The target is a NIPSNAP domain-containing protein from Alphaproteobacteria.

Target sequence: MTSYHCIIDLKPNANELAFAQAVSTWFGLLQTAGKVARWHLSRRKLRLAGAGFGDFMLVVEFVDMAQMDRAFAHLEEGDHDALRSYTQMHGMIDRAEVGLYRPYPDPVAVERLSLI

Starting minibinder: RRASRAEIDALAREVRALYDEVRRSQTDEDARHEIGFFRGAINMAVQMGDLDLLQRVRRELLRLR

All structures and effects on binding here are judgments from a prediction model, not measurements.

Step 1 swaps Q to N at position 47, in the binder's second helix. Q47 rests against the target's Y86 and H90 and hydrogen bonds to its T87. The swap is predicted to be damaging, so the starting design remains the current lead. The model cannot place the variant reliably. Asparagine keeps the amide but is one carbon shorter, and may not reach the same partners.

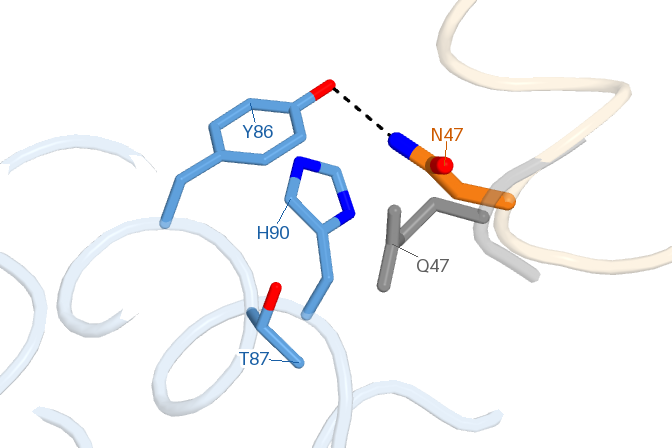
Q to N at binder position 47, with the old side chain in gray, the new one in orange, and target residues Y86, T87 and H90 in blue. Throughout, dashed lines are the polar contacts of just the one model drawn; the text follows the consensus of the predictions, so the two can differ.

Step 2 changes the same binder residue, Q to M at position 47, beside target Y86, T87 and H90. Computed binding goes down sharply, and no dependable pose emerges. Methionine has about the reach of glutamine but lacks its amide, so the two swaps together suggest that both length and polarity matter here.

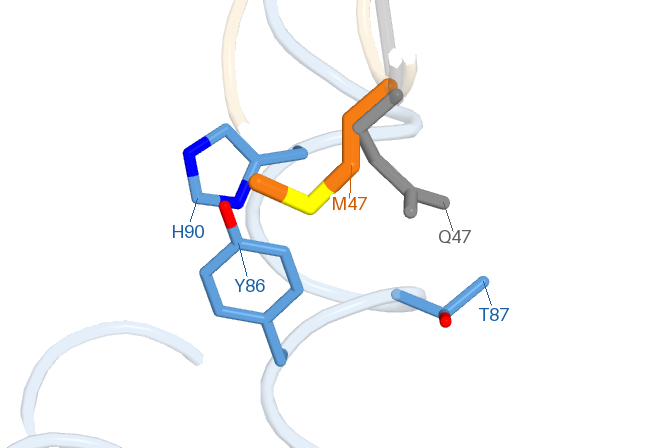
Q to M at position 47, overlaid on the earlier design's pose, with target Y86, T87 and H90.

Step 3 is R to H at position 39, also in the second helix. R39 lies against target F72 and A73 and forms a salt bridge with E76. This is predicted to be very damaging. The new contacts are uncertain, but a shorter, mostly neutral histidine is probably unable to keep the salt bridge.

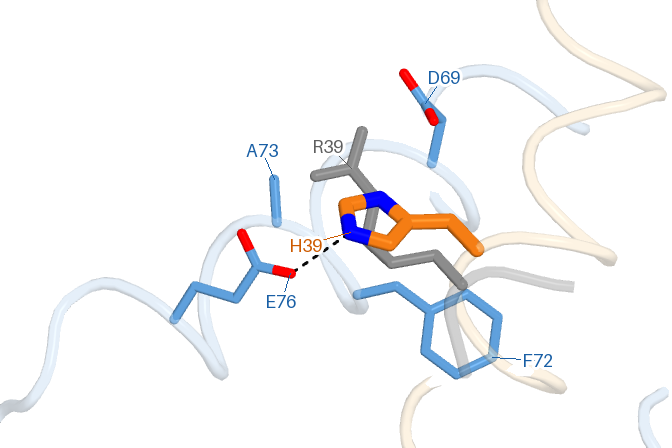
R to H at position 39, near target D69, F72, A73 and E76.

Step 4 swaps D to I at position 30, early in the second helix, where the aspartate only grazes target M65. Computed binding falls a long way, and the binder has no settled placement. Losing so light a contact does not explain this; a hydrophobic, branched side chain may simply suit the spot poorly.

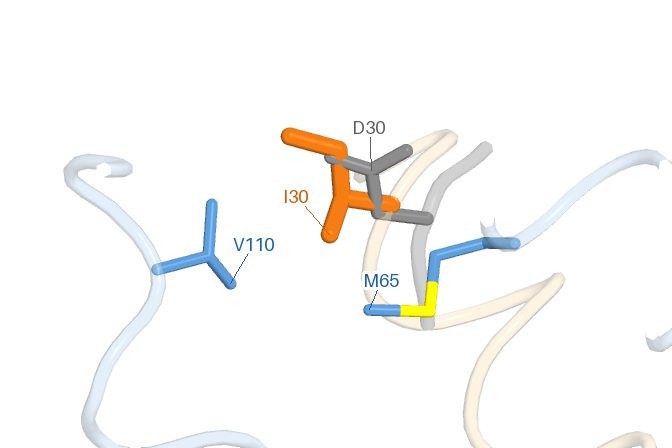
D to I at position 30, with target M65 and V110.

Step 5 combines H to S at position 33, G to I at position 40 and M to V at position 48, all along the second helix. On the target, H33 covers M65, A66 and D69, G40 brushes F72 and Y86, and M48 sits against H90, I93, R95 and A96. The set is predicted to be highly damaging and yields no trustworthy complex. Two side chains shrink while another appears where there was none, and their effects cannot be separated.

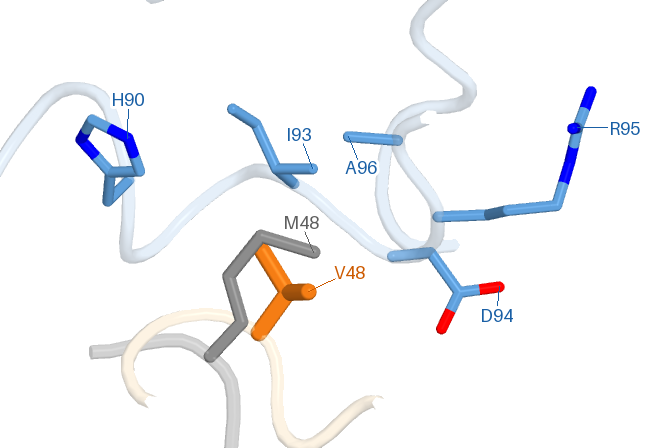
M to V at position 48, among target H90, I93, R95 and A96.

Step 6 is F to Y at position 37. This ring, midway along the second helix, nestles among target Y4, M68, V98, G99 and L100. Computed binding drops steeply, leaving the pose unresolved. Tyrosine adds only a hydroxyl, which suggests that this largely nonpolar pocket has no room or no partner for it.

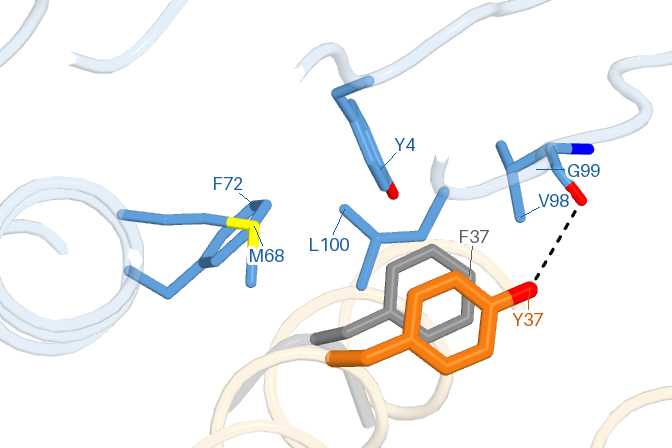
F to Y at position 37, surrounded by target Y4, M68, F72, V98 and L100.

Step 7 swaps H to V at position 33, where the histidine lies over M65, A66 and D69 on a target helix. The prediction is of heavy damage, with no reliable contacts to inspect. Valine probably cannot cover the same surface as the flat ring, and it offers nothing polar to the acidic D69.

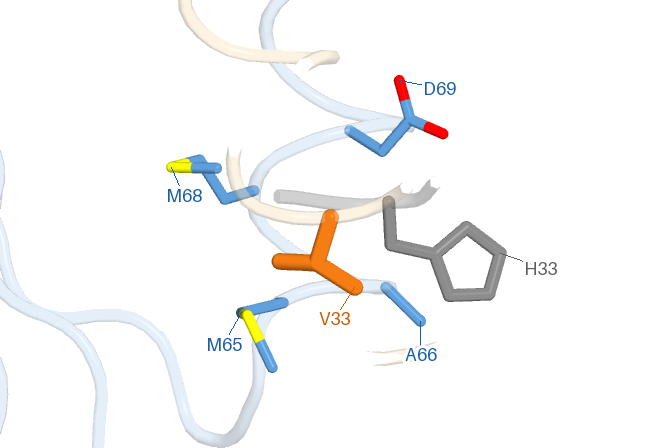
H to V at position 33, superimposed on the earlier design's pose, beside target M65, A66 and D69.

Step 8 swaps D to E at position 30, the binder residue that skims target M65. Computed binding goes up, and this variant becomes the current lead. E30 forms a salt bridge with R102 in a target loop, while binder Q47 loses its hydrogen bond to target T87. The extra carbon likely brings the negative charge within reach of the arginine, a pairing isoleucine could not offer. The T87 bond appears dispensable, so its loss may not be the whole story in steps 1 and 2.

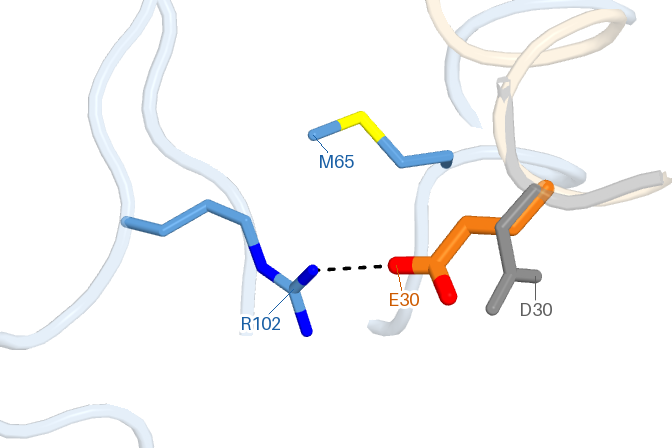
D to E at position 30, with target M65 and R102.

Step 9 is L to M at position 53, in the binder's third helix, where the leucine has no consistent contact with the target. The swap is predicted to be advantageous and joins E30 in the current lead. M53 just reaches target A96. Its flexible, unbranched chain may fit the edge of the interface better, though so faint a contact is a thin explanation.

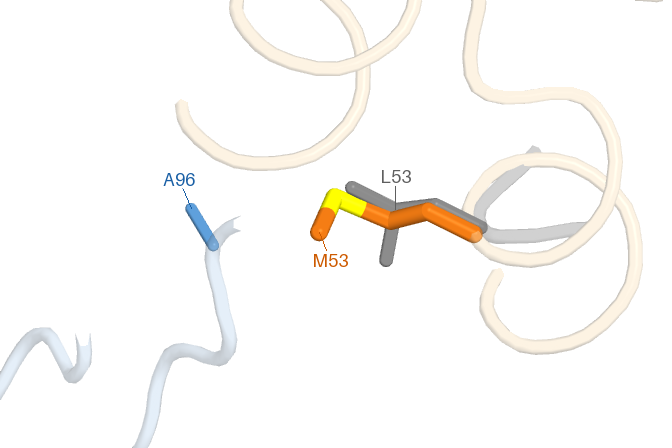
L to M at position 53, next to target A96.

Step 10 brings together H to A at position 33, E to F at position 34 and Q to H at position 47. In the current lead, H33 lies on target M65, A66 and D69 and hydrogen bonds to D69, E34 leans on target M65, and Q47 meets target Y86 and H90. Computed binding goes far down, and the model finds no convincing arrangement. Alanine cannot supply the ring or hydrogen bond of H33, a plausible cause, but the other swaps may contribute.

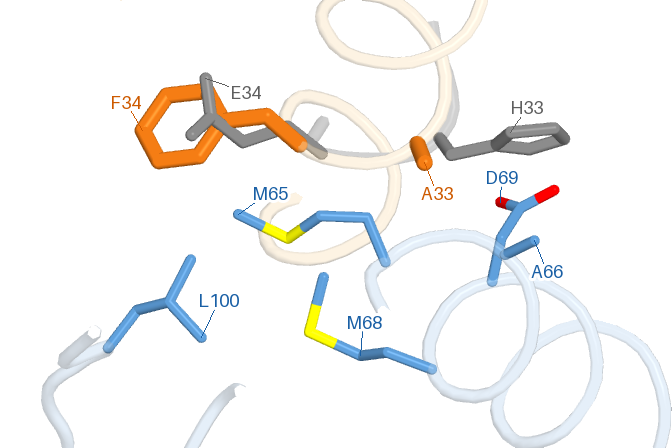
H to A at position 33 and E to F at position 34, near target M65, A66, D69 and L100.

Step 11 swaps R to P at position 2, in the loop at the binder's N terminus, where the arginine lightly touches target D94. It is predicted to be tolerated, with about the same binding, and the current lead is kept. P2 makes no lasting target contact, which suggests that the arginine contributes little.

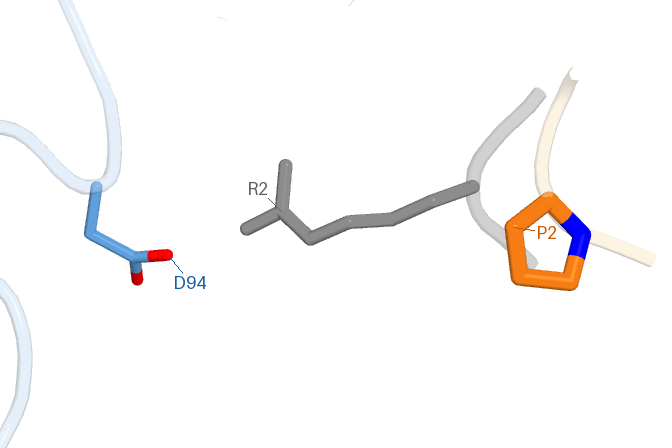
R to P at position 2, with target D94.

Step 12 is G to H at position 40, where the glycine makes only glancing contact with target F72 and Y86. Computed binding declines severely, and the variant cannot be placed with confidence. With its present neighbors, the added ring may crowd the interface.

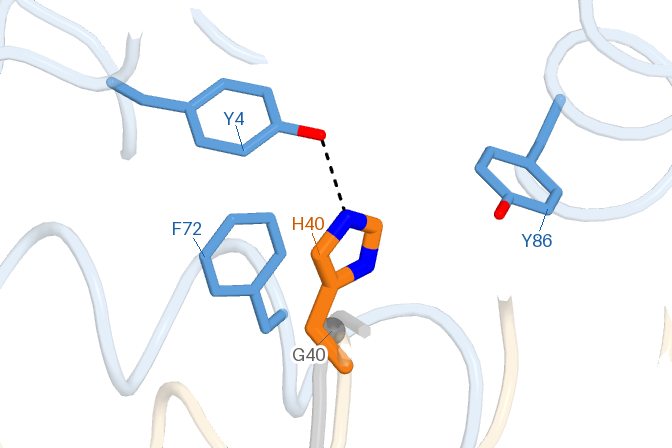
G to H at position 40, beside target Y4, F72 and Y86.

Step 13 swaps H to F at position 33, F to L at position 37 and Q to K at position 47. On the target, H33 engages M65, A66 and D69, F37 fills the pocket around Y4, M68 and V98, and Q47 adjoins Y86 and H90. Together the swaps are predicted to be strongly damaging, and no clear pose results. Phenylalanine cannot hydrogen bond to D69, leucine is smaller than the ring it replaces, and lysine adds a charge; any of these could be responsible.

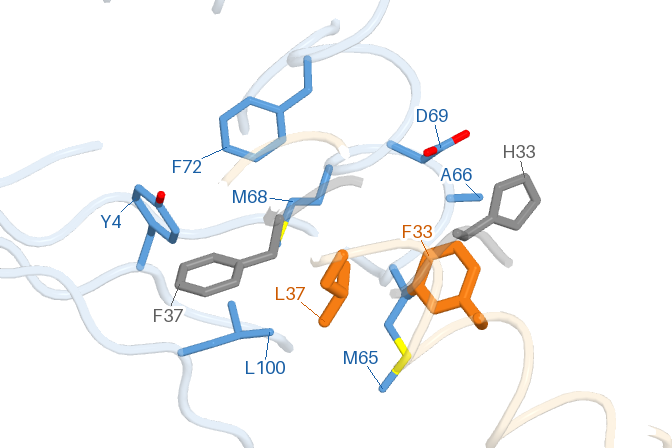
F to L at position 37 and H to F at position 33, with target Y4, M65, M68, D69 and F72.

Step 14 combines R to S at position 39, G to F at position 40 and Q to H at position 47. R39 pairs with target E76 and touches F72 and A73, G40 lies near target F72 and Y86, and Q47 contacts target Y86 and H90. Computed binding goes down by a wide margin, with the complex left undefined. Removing the arginine fits the result of step 3, although this step does not isolate it.

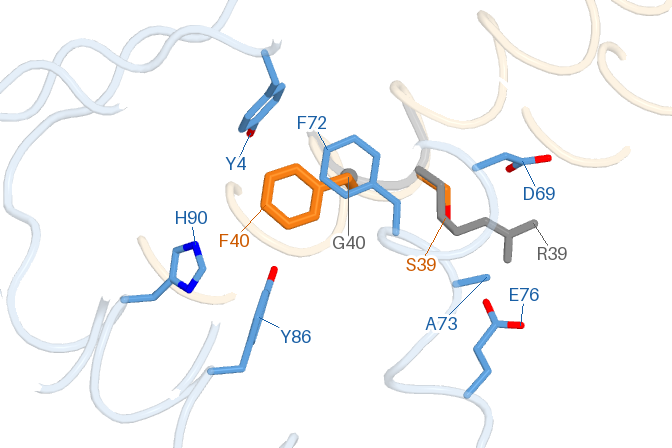
G to F at position 40 and R to S at position 39, laid over the earlier design's pose, with target Y4, F72, E76 and Y86.

Step 15 combines R to H at position 1, G to H at position 40 and M to I at position 48. R1, at the binder's tip, has no regular target contact, G40 brushes target F72 and Y86, and M48 rests on target H90, I93, R95 and A96. The combination is predicted to be advantageous, and all three swaps enter the current lead.

Binder H40 now hydrogen bonds to target Y4 and presses against both Y4 and F72. I48 keeps target I93, R95 and A96 but gives up H90, and H1 stays out of the interface. Elsewhere, binder F37 gains target F72 as R39 loses it, M53 settles against target V98, and M44 loses a backbone hydrogen bond to target Y86. Since H40 alone lowers computed binding in step 12, its value evidently depends on the accompanying swaps. The shorter isoleucine may let the helix shift enough to seat the ring, though a role for H1 is not excluded.

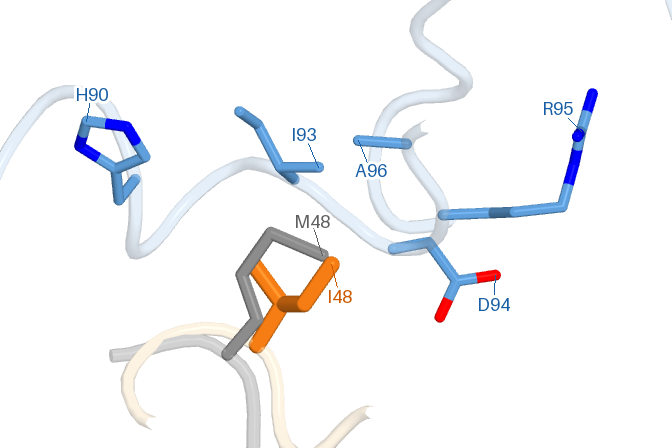
M to I at position 48, among target H90, I93, R95 and A96.

Step 16 swaps F to M at position 37, whose ring now touches target Y4, M68, F72, V98, G99 and L100. Computed binding goes down greatly. M37 still reaches Y4, F72, V98 and L100 but loses M68 and G99, and binder I48 comes away from target A96. Being hydrophobic seems insufficient here, and the pocket probably needs the breadth and rigidity of the phenyl ring.

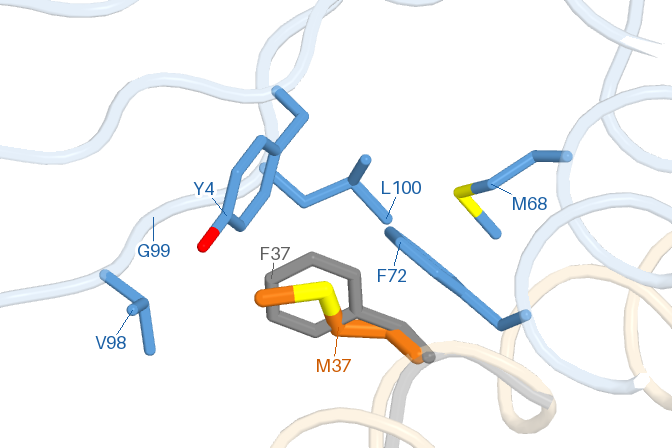
F to M at position 37, with target Y4, M68, F72, V98, G99 and L100.

Step 17 swaps H to E at position 33, F to L at position 37 and I to V at position 48. H33 hydrogen bonds to target D69, F37 occupies the pocket just described, and I48 lies on target I93, R95 and A96. The trio is predicted to be very damaging, and the binder's position is uncertain. Glutamate might repel D69 and the smaller hydrophobic residues might leave gaps, but no single swap can be blamed.

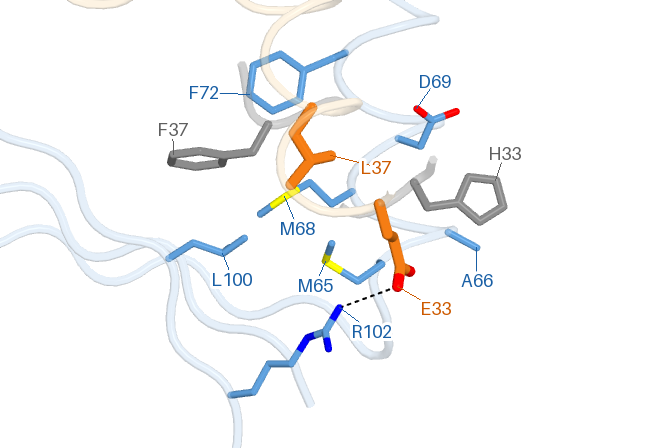
F to L at position 37 and H to E at position 33, near target M65, M68, D69, F72 and L100.

Step 18 makes the swaps E to Q at position 30, M to F at position 44 and I to M at position 48. On the target, E30 pairs with R102, M44 lies across H90, A96 and V98, and I48 meets I93, R95 and A96. Computed binding falls sharply, no credible pose appears, and the current lead stands. Possible causes include the lost charge at 30, the added bulk at 44, and the return of M48 alongside H40, as in step 12.

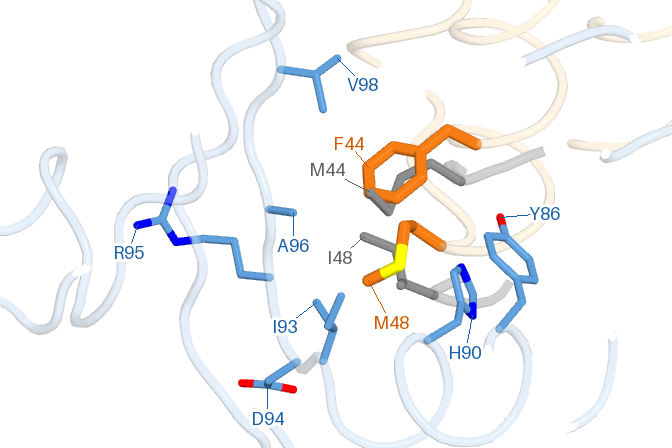
M to F at position 44 and I to M at position 48, with target Y86, H90, I93, A96 and V98.

The best design is the one from step 15, with predicted binding far better than the start. It carries R to H at position 1, D to E at position 30, G to H at position 40, M to I at position 48 and L to M at position 53.

Final sequence: HRASRAEIDALAREVRALYDEVRRSQTDEEARHEIGFFRHAINMAVQIGDLDMLQRVRRELLRLR

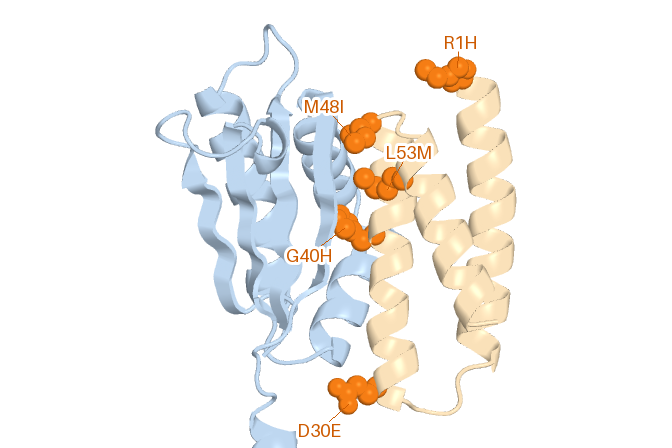
The final complex, with the target in pale blue, the binder in pale orange, and side chains that differ from the start as orange spheres.

For this target, the predictions favor a binder whose second helix presents a closely fitted hydrophobic center. Phenylalanine at 37 fills the target pocket formed by Y4, M68, F72 and V98 to L100, and neither tyrosine nor methionine substitutes for it. Binder M44 and I48 continue the packing toward target H90, I93 and A96, with methionine at 53 joining from the third helix. Histidine at 40 reaches target Y4, but is favored only in the design that also has I48 and H1.

Around that center, the predictions favor polar side chains of matching length and charge: glutamate at 30 for target R102, histidine at 33 for D69, arginine at 39 for E76, and glutamine at 47 against Y86 and H90. Binder R23 and R56 also form modelled salt bridges with target D69 and E97, though neither is varied. The swaps to avoid are those that alter the ring at 37, shorten these polar residues or make them hydrophobic, or add bulk at 40 without regard to the rest of the helix.